Sequence changes in a nanobody against a BrnT family toxin

The nanobody covers a surface of its target, a BrnT family toxin from Pseudomonadota, that is made up of strands, neighbouring loops and part of a helix. Two phenylalanines and a tryptophan lie here among several acidic side chains, a lysine and an arginine. Every structure and binding outcome described here is a computational prediction rather than a measurement.

Target sequence: MKDEANKAKHGLPLDLGSEVFDGPFIEEQDDRKDYGETRFVATGPVASLADRICVVVYTWRDAKRRLISFRKANDEEIARYRNSHP

Starting nanobody: QVQLQESGGGLVQPGGSLRLSCAASGFTFSNYHMYWVRQAPEKGLEWVSTIDPNGGRKYYKDSVKGRFTVSRDNAKNTLYLQMNSLKPEDAAQYYCARDPSPEEYPGNELYRGQGTQVTVSS

The predicted pose of the binder on its target:
Amino acid sequence: MKDEANKAKHGLPLDLGSEVFDGPFIEEQDDRKDYGETRFVATGPVASLADRICVVVYTWRDAKRRLISFRKANDEEIARYRNSHP
Amino acid sequence: QVQLQESGGGLVQPGGSLRLSCAASGFTFSNYHMYWVRQAPEKGLEWVSTIDPNGGRKYYKDSVKGRFTVSRDNAKNTLYLQMNSLKPEDAAQYYCARDPSPEEYPGNELYRGQGTQVTVSS
């Protein structure tokens, strides 16, 4: 159920985004808007997608990440990740 | 074999300060994002702070910004939390935490130590 909205928008199940945190990732606070909560954007490889660089947005709930969206990284985001992790 | 051991908790008056420490072993500490989380009586766990593997970026829950400072010493495998201007609302068991590895299952749940108690009372 919670994967269906992300599949509709990005073509990927939302829960797959947790794999970003299984390996090296870069992370930034997402302050583009006042969301009423603190959101973070993490970028890193996803093993289930052949180590494709992906982006996951999340917030902290009860010391667990609640994933908000998950998608493949665009070219600029891939370059930024690779420059941090040559 | 991963171990996280917190220390430095205690009783302070409102407005006081404490410095928490977390000794890490059983993994390459400098490769991991580290976290502080806390749990007040009768409440769930709450994320408090994040620090990058190299200490370059630090993030805080809004209610502790400006009062708490996370830091790490990768040569000593130690994570710290400097807590200033403590309020009664900060009283909790504080845990040092790390992302789980795939071998440690389960996925999204942070791996944490036993915790150290912080009590704030007048």

All changes are in the nanobody, and numbering runs sequentially along each chain, without an antibody scheme. Each mutant is made from the parent sequence, meaning the best design so far.

Mutant 1. H33Y alters the CDR1 histidine resting on target Phe25, and L110V shortens the CDR3 leucine against target Trp60. Entry for this pair: relative to the parent sequence, predicted binding deteriorates sharply. No reliable complex emerges, so new contacts cannot be read. A larger ring may crowd Phe25, or valine may fall short of Trp60, but the effects are not separated.

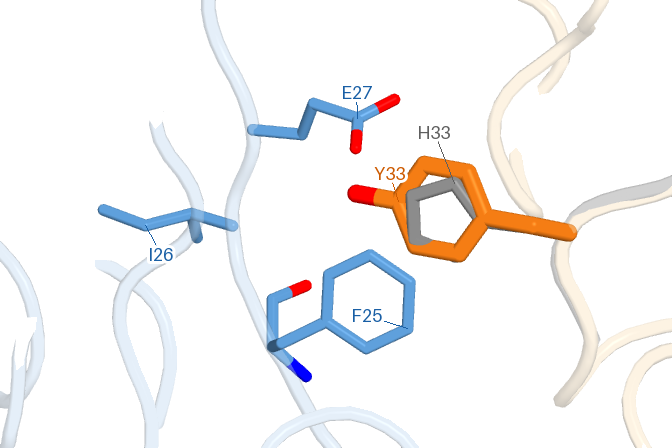
H33Y overlaid on the parent's pose, with the old side chain gray, the new one orange, and target Phe25, Ile26 and Glu27 blue. Each close-up shows one of several predicted models, with close polar atoms joined by dashes; only those that persist from model to model count as bonds in the text.

Mutant 2. H33N, R57P and P102K span all three CDRs. His33 lies against target Phe25, Arg57 grazes target Glu27 and Glu28, and Pro102 rests on target Asp22. The mutant is compared with the parent sequence, and its predicted binding is judged far worse. Its placement on the target is uncertain. Losing the histidine ring or constraining the CDR2 backbone with proline could each contribute.

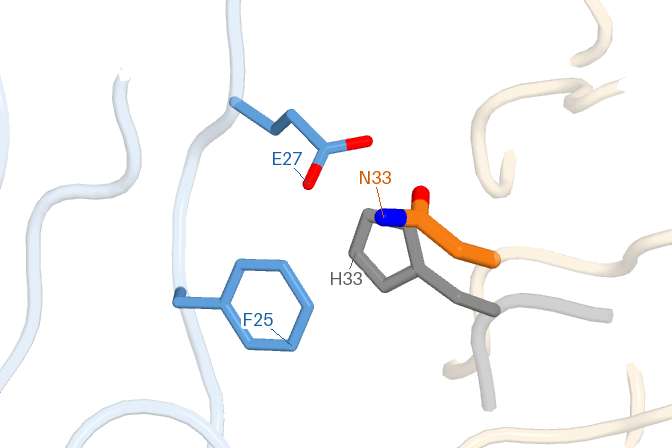
H33N beside target Phe25 and Glu27.

Mutant 3. Y59Q replaces a CDR2 tyrosine that hydrogen-bonds to the backbone of target Glu27 and lies against target Glu28, Gln29 and Phe40. The computed binding outcome, with the parent sequence as the point of comparison, is a large loss. The nanobody finds no dependable position. A flexible polar amide may be a poor neighbour for the Phe40 ring.

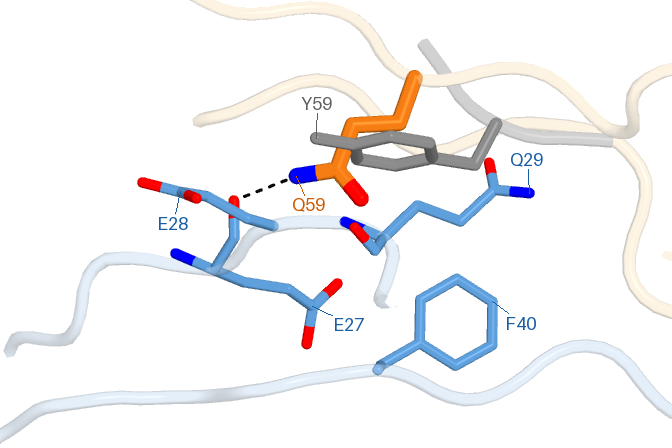
Y59Q with target Glu27, Glu28, Gln29 and Phe40.

Mutant 4. Y59T puts a short, branched residue in place of the same tyrosine, which spans target Glu27 to Gln29 and Phe40. Think of Y59T as roughly neutral for predicted binding; the parent sequence stays. Thr59 keeps only the Phe40 contact, while nanobody Asn108 gains a hydrogen bond to the backbone of target Arg65. The tyrosine ring is thus dispensable here. Threonine's methyl group may suit Phe40 where glutamine does not, and the new bond may compensate too.

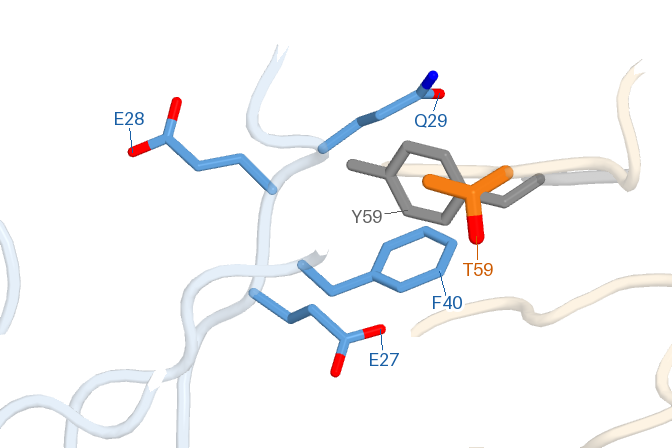
Y59T with target Glu27, Glu28, Gln29 and Phe40.

Mutant 5. Y59K, D99Y and N108L come together. Tyr59 covers target Phe40 and the Glu27 strand; in CDR3, Asp99 forms a salt bridge with target Arg65, and Asn108 brushes target Ser18, Lys64 and Arg65. Entry for these three changes: modelled binding falls far below that of the parent sequence. There is no trustworthy arrangement to inspect. Tyrosine cannot supply the negative charge that pairs with Arg65, one plausible cause among several.

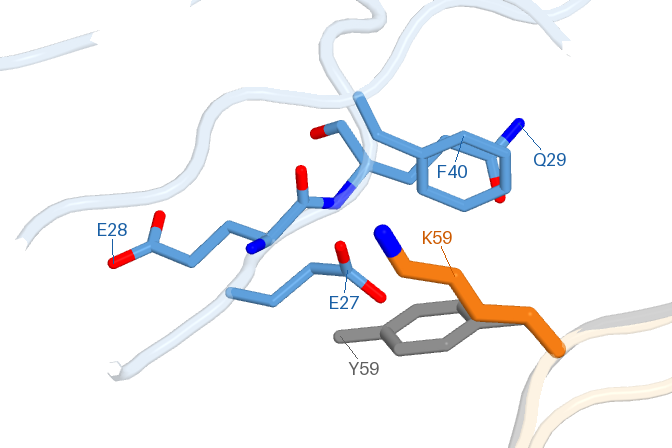
Y59K overlaid on the parent's pose, near target Glu27, Glu28, Gln29 and Phe40.

Mutant 6. T50R enlarges a CDR2 threonine in slight contact with target Glu27 and Trp60, while D99A replaces the aspartate paired with target Arg65. Weighed against the parent sequence, this mutant is predicted to bind much worse. The complex is poorly defined. Adding a bulky cation while removing an anion may leave the nanobody ill matched to the surface around Arg65.

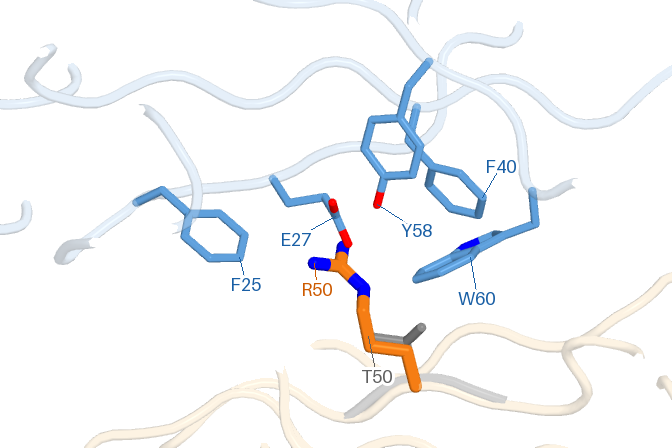
T50R overlaid on the parent's pose, among target Phe25, Glu27, Phe40, Tyr58 and Trp60.

Mutant 7. Y35D and T50V alter two residues near target Trp60. Tyr35 in CDR1 leans on that ring and hydrogen-bonds to target Arg65, whereas Thr50 only skims Trp60 and target Glu27. The predicted binding outcome, set against the parent sequence, is a heavy loss. New contacts cannot be assigned. Valine is close to threonine in size, so suspicion falls more on placing a short, charged aspartate beside Trp60, though neither change is tested alone.

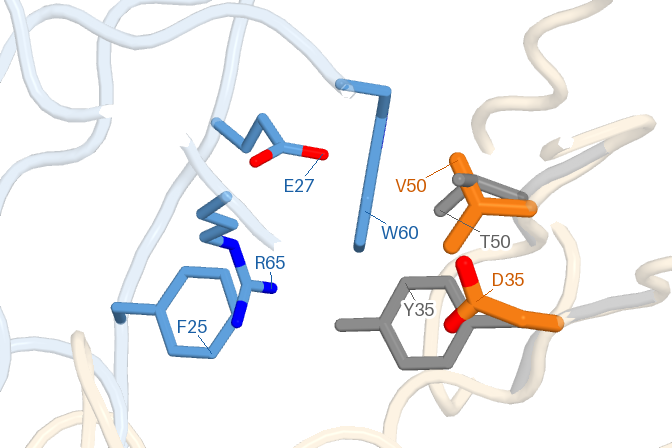
Y35D and T50V overlaid on the parent's pose, with target Phe25, Glu27, Trp60 and Arg65.

Mutant 8. Y35R and D99P replace both polar partners of target Arg65: the tyrosine, which also meets target Trp60, and the salt-bridging aspartate. Think of this pair as a severe downgrade to expected binding. No convincing docking results. Arg65 would face another arginine with no Asp99 to balance it, and proline may also distort the base of CDR3.

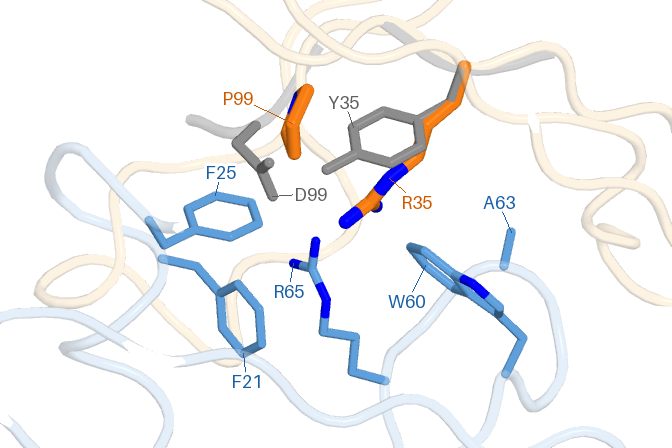
Y35R and D99P overlaid on the parent's pose, with target Phe21, Phe25, Trp60 and Arg65.

Mutant 9. D99E lengthens the acidic partner of target Arg65 by one methylene group. Entry for D99E: relative to the parent sequence, computed binding deteriorates greatly. The nanobody can no longer be placed with confidence. Since the charge is conserved, the likely problem is geometry: glutamate may not fit the space or present its carboxylate at a useful distance.

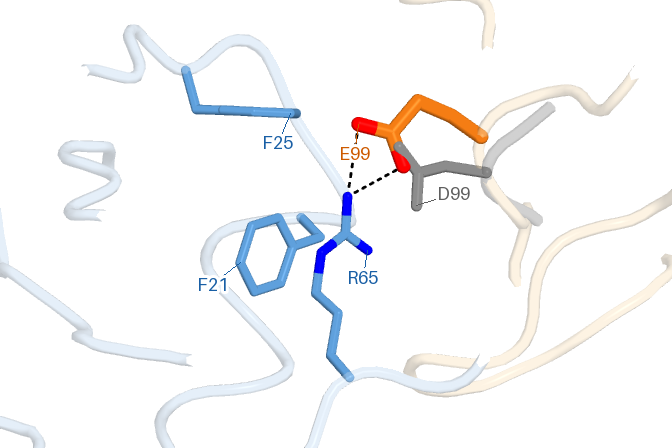
D99E beside target Phe21, Phe25 and Arg65.

Mutant 10. H33L and Y59W put more hydrophobic residues in place of the histidine on target Phe25 and the tyrosine across target Glu27 to Gln29 and Phe40. The mutant is assessed against the parent sequence, and its modelled binding is judged far weaker. Its interface is unresolved. Leucine lacks a flat ring and tryptophan needs more room, so shape may outweigh hydrophobicity at either site.

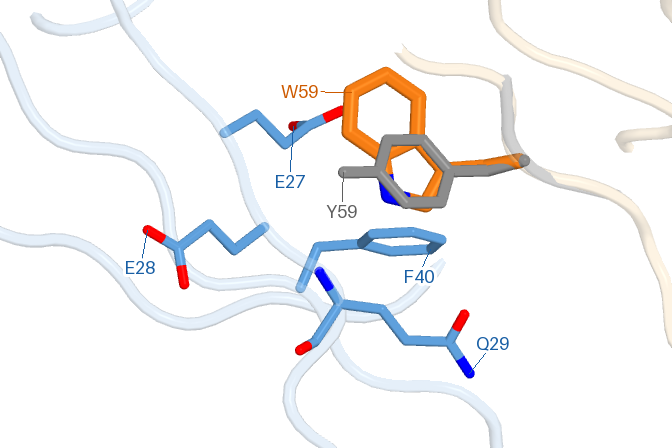
Y59W overlaid on the parent's pose, near target Glu27, Glu28, Gln29 and Phe40.

Mutant 11. S101R replaces a CDR3 serine that has no consistent contact with the target. The predicted binding outcome, compared with the parent sequence, is a gain, and S101R is carried forward. Arg101 has no lasting partner either, so direct contacts do not explain the result. Longer-range attraction to the target's acidic residues is one possibility.

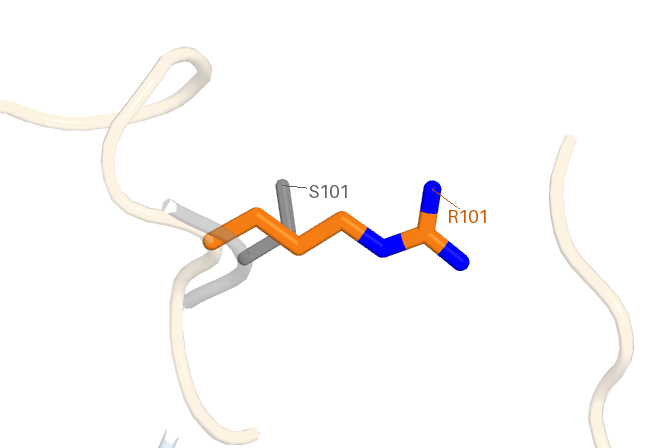
S101R, with no target residue close enough to be drawn.

Mutant 12. H33R and Y35N alter the CDR1 residues facing target Phe25, Trp60 and Arg65, and R57Q accompanies them. In the current parent sequence, Arg57 lies along target Glu28, forms a salt bridge with it and hydrogen-bonds to the backbone of target Glu27. Think of this trio as a major downgrade to predicted binding. No credible bound arrangement appears. Removing both CDR1 rings from the target's aromatic patch is a plausible cause, although no change is isolated.

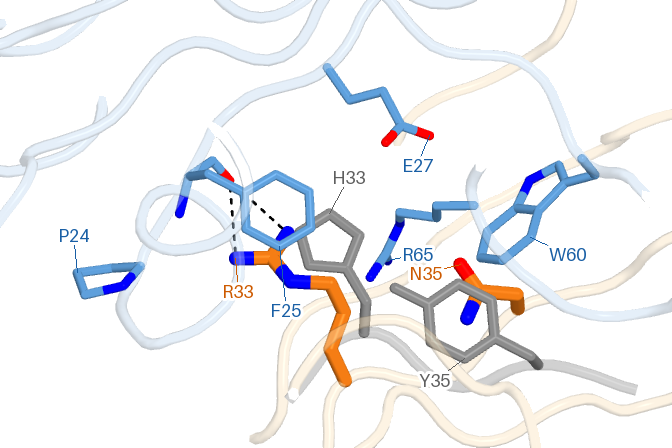
H33R and Y35N with target Pro24, Phe25, Glu27, Trp60 and Arg65.

Mutant 13. P100N exchanges a CDR3 proline that only just reaches target Asp22. Entry for P100N: expected binding persists essentially unchanged, and the parent sequence keeps its proline. Asn100 makes the same marginal contact, which suggests that the interface depends little on the proline ring.

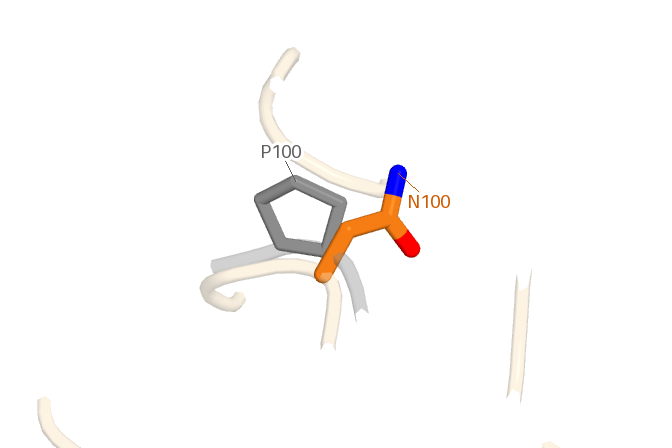
P100N, with no target residue near enough to be shown.

Mutant 14. R57S removes the CDR2 arginine engaged with target Glu27 and Glu28, while P102R replaces the CDR3 proline on target Asp22. The mutant is set beside the parent sequence and its predicted binding is judged better, so both changes join S101R. Ser57 makes no persistent contact, and Arg102 only grazes Asp22. These sparser contacts do not explain the gain, and neither change can take the credit alone. The Glu28 salt bridge is evidently expendable in this background.

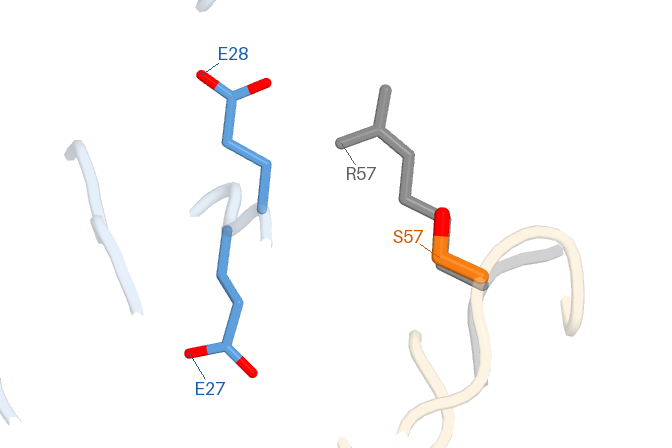
R57S beside target Glu27 and Glu28.

Mutant 15. R102E reverses the charge of the arginine skirting target Asp22, and L110W enlarges the leucine against target Trp60. The modelled binding outcome, with the parent sequence as reference, is a steep loss. The mode of binding becomes uncertain. Repulsion between Glu102 and Asp22, crowding at Trp60, or both could be responsible.

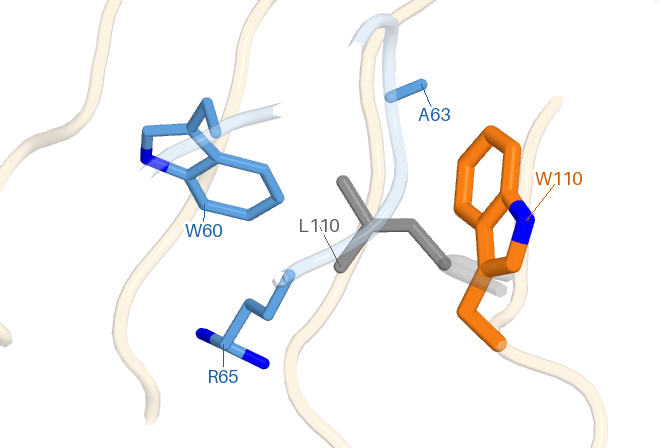
L110W overlaid on the parent's pose, with target Trp60, Ala63 and Arg65.

Mutant 16. G107L and N108Q enlarge adjacent CDR3 residues. Gly107 lightly contacts target Lys64, and Asn108 brushes target Ser18, Ala63, Lys64 and Arg65. Think of these changes as a large downgrade to computed binding. They yield no reliable complex. The loop may need glycine's small size or backbone freedom here, though the longer glutamine could also interfere.

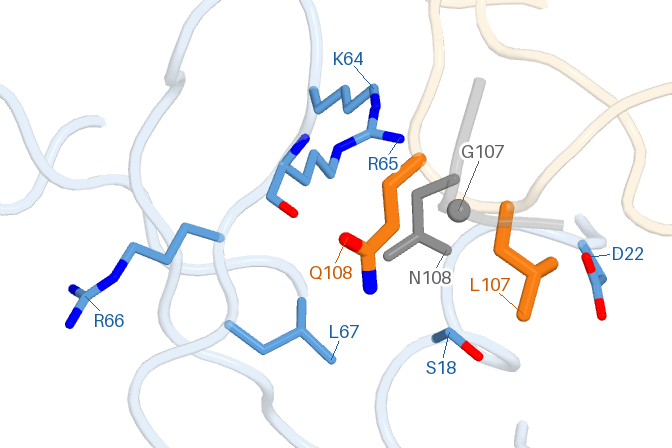
G107L and N108Q among target Ser18, Asp22, Lys64, Arg65, Arg66 and Leu67.

Mutant 17. P100L, N108D and E109L all lie in CDR3. Pro100 skims target Phe21 and Asp22, Asn108 sits loosely by target Ser18 and Ala63 to Arg65, and Glu109 lies against target Lys64 in a salt bridge. Entry for this set: relative to the parent sequence, predicted binding improves, and all three changes are kept. Asp108 takes over the Lys64 salt bridge, Leu109 settles on target Trp60, and Leu100 has no stable contact. Elsewhere, nanobody Asp62 gains a hydrogen bond to target Thr38, and nanobody Arg101 and Pro106 meet target Asp22 and Ser18, respectively. Nanobody Leu45 loses its packing against target Ala63, as does nanobody Leu110 against Trp60. Moving the acid one position may let the loop satisfy Lys64 while lying closer to the helix, but the individual contributions are unknown.

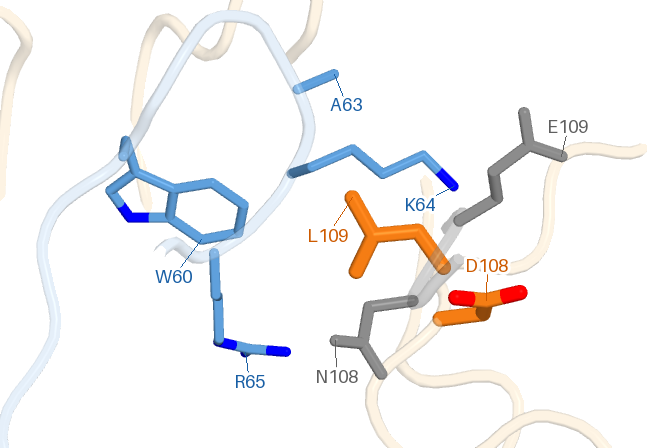
E109L and N108D, with the previous nanobody overlaid on the new pose, beside target Trp60, Ala63, Lys64 and Arg65.

The best design overall is mutant 17, which carries R57S, P100L, S101R, P102R, N108D and E109L. It is predicted to bind far better than the starting nanobody, and its interface is modelled with confidence.

Final sequence: QVQLQESGGGLVQPGGSLRLSCAASGFTFSNYHMYWVRQAPEKGLEWVSTIDPNGGSKYYKDSVKGRFTVSRDNAKNTLYLQMNSLKPEDAAQYYCARDLRREEYPGDLLYRGQGTQVTVSS

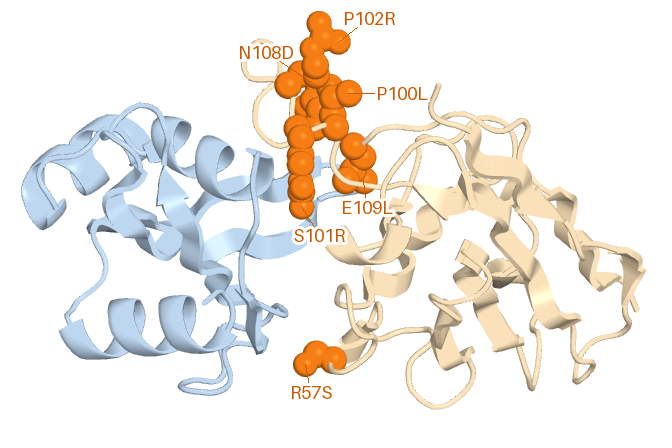
The whole final complex, with the target pale blue, the nanobody pale orange and the side chains that differ from the start as orange spheres.

The predictions favor a binder that covers the target's aromatic residues with rings and nonpolar side chains: His33 on target Phe25; Tyr35, framework Trp47 and Leu109 on target Trp60; and Trp47 and Tyr59 on target Phe40. Position 59 also accepts threonine, but not glutamine. The target's basic residues call for well-placed acids, with Asp99 meeting target Arg65 and Asp108 meeting target Lys64. At position 99, even glutamate is strongly disfavored.

Along the target's acidic helix, the predictions favor a CDR3 with arginines at 101 and 102, Pro106 against target Ser18 and Glu19, and Gly107, whose backbone hydrogen-bonds to target Ser18, Asp22 and Arg65. Framework Leu45 and Trp47 add backbone hydrogen bonds to target Ala63 and Asp62, respectively. Binder positions 57 and 100 need no firm contact.

The clearest thing to avoid is replacing Asp99. Changing His33 or Tyr35, enlarging Gly107, resizing Leu110 and making position 102 acidic also accompany large predicted losses, although that evidence comes only from mutants with several changes.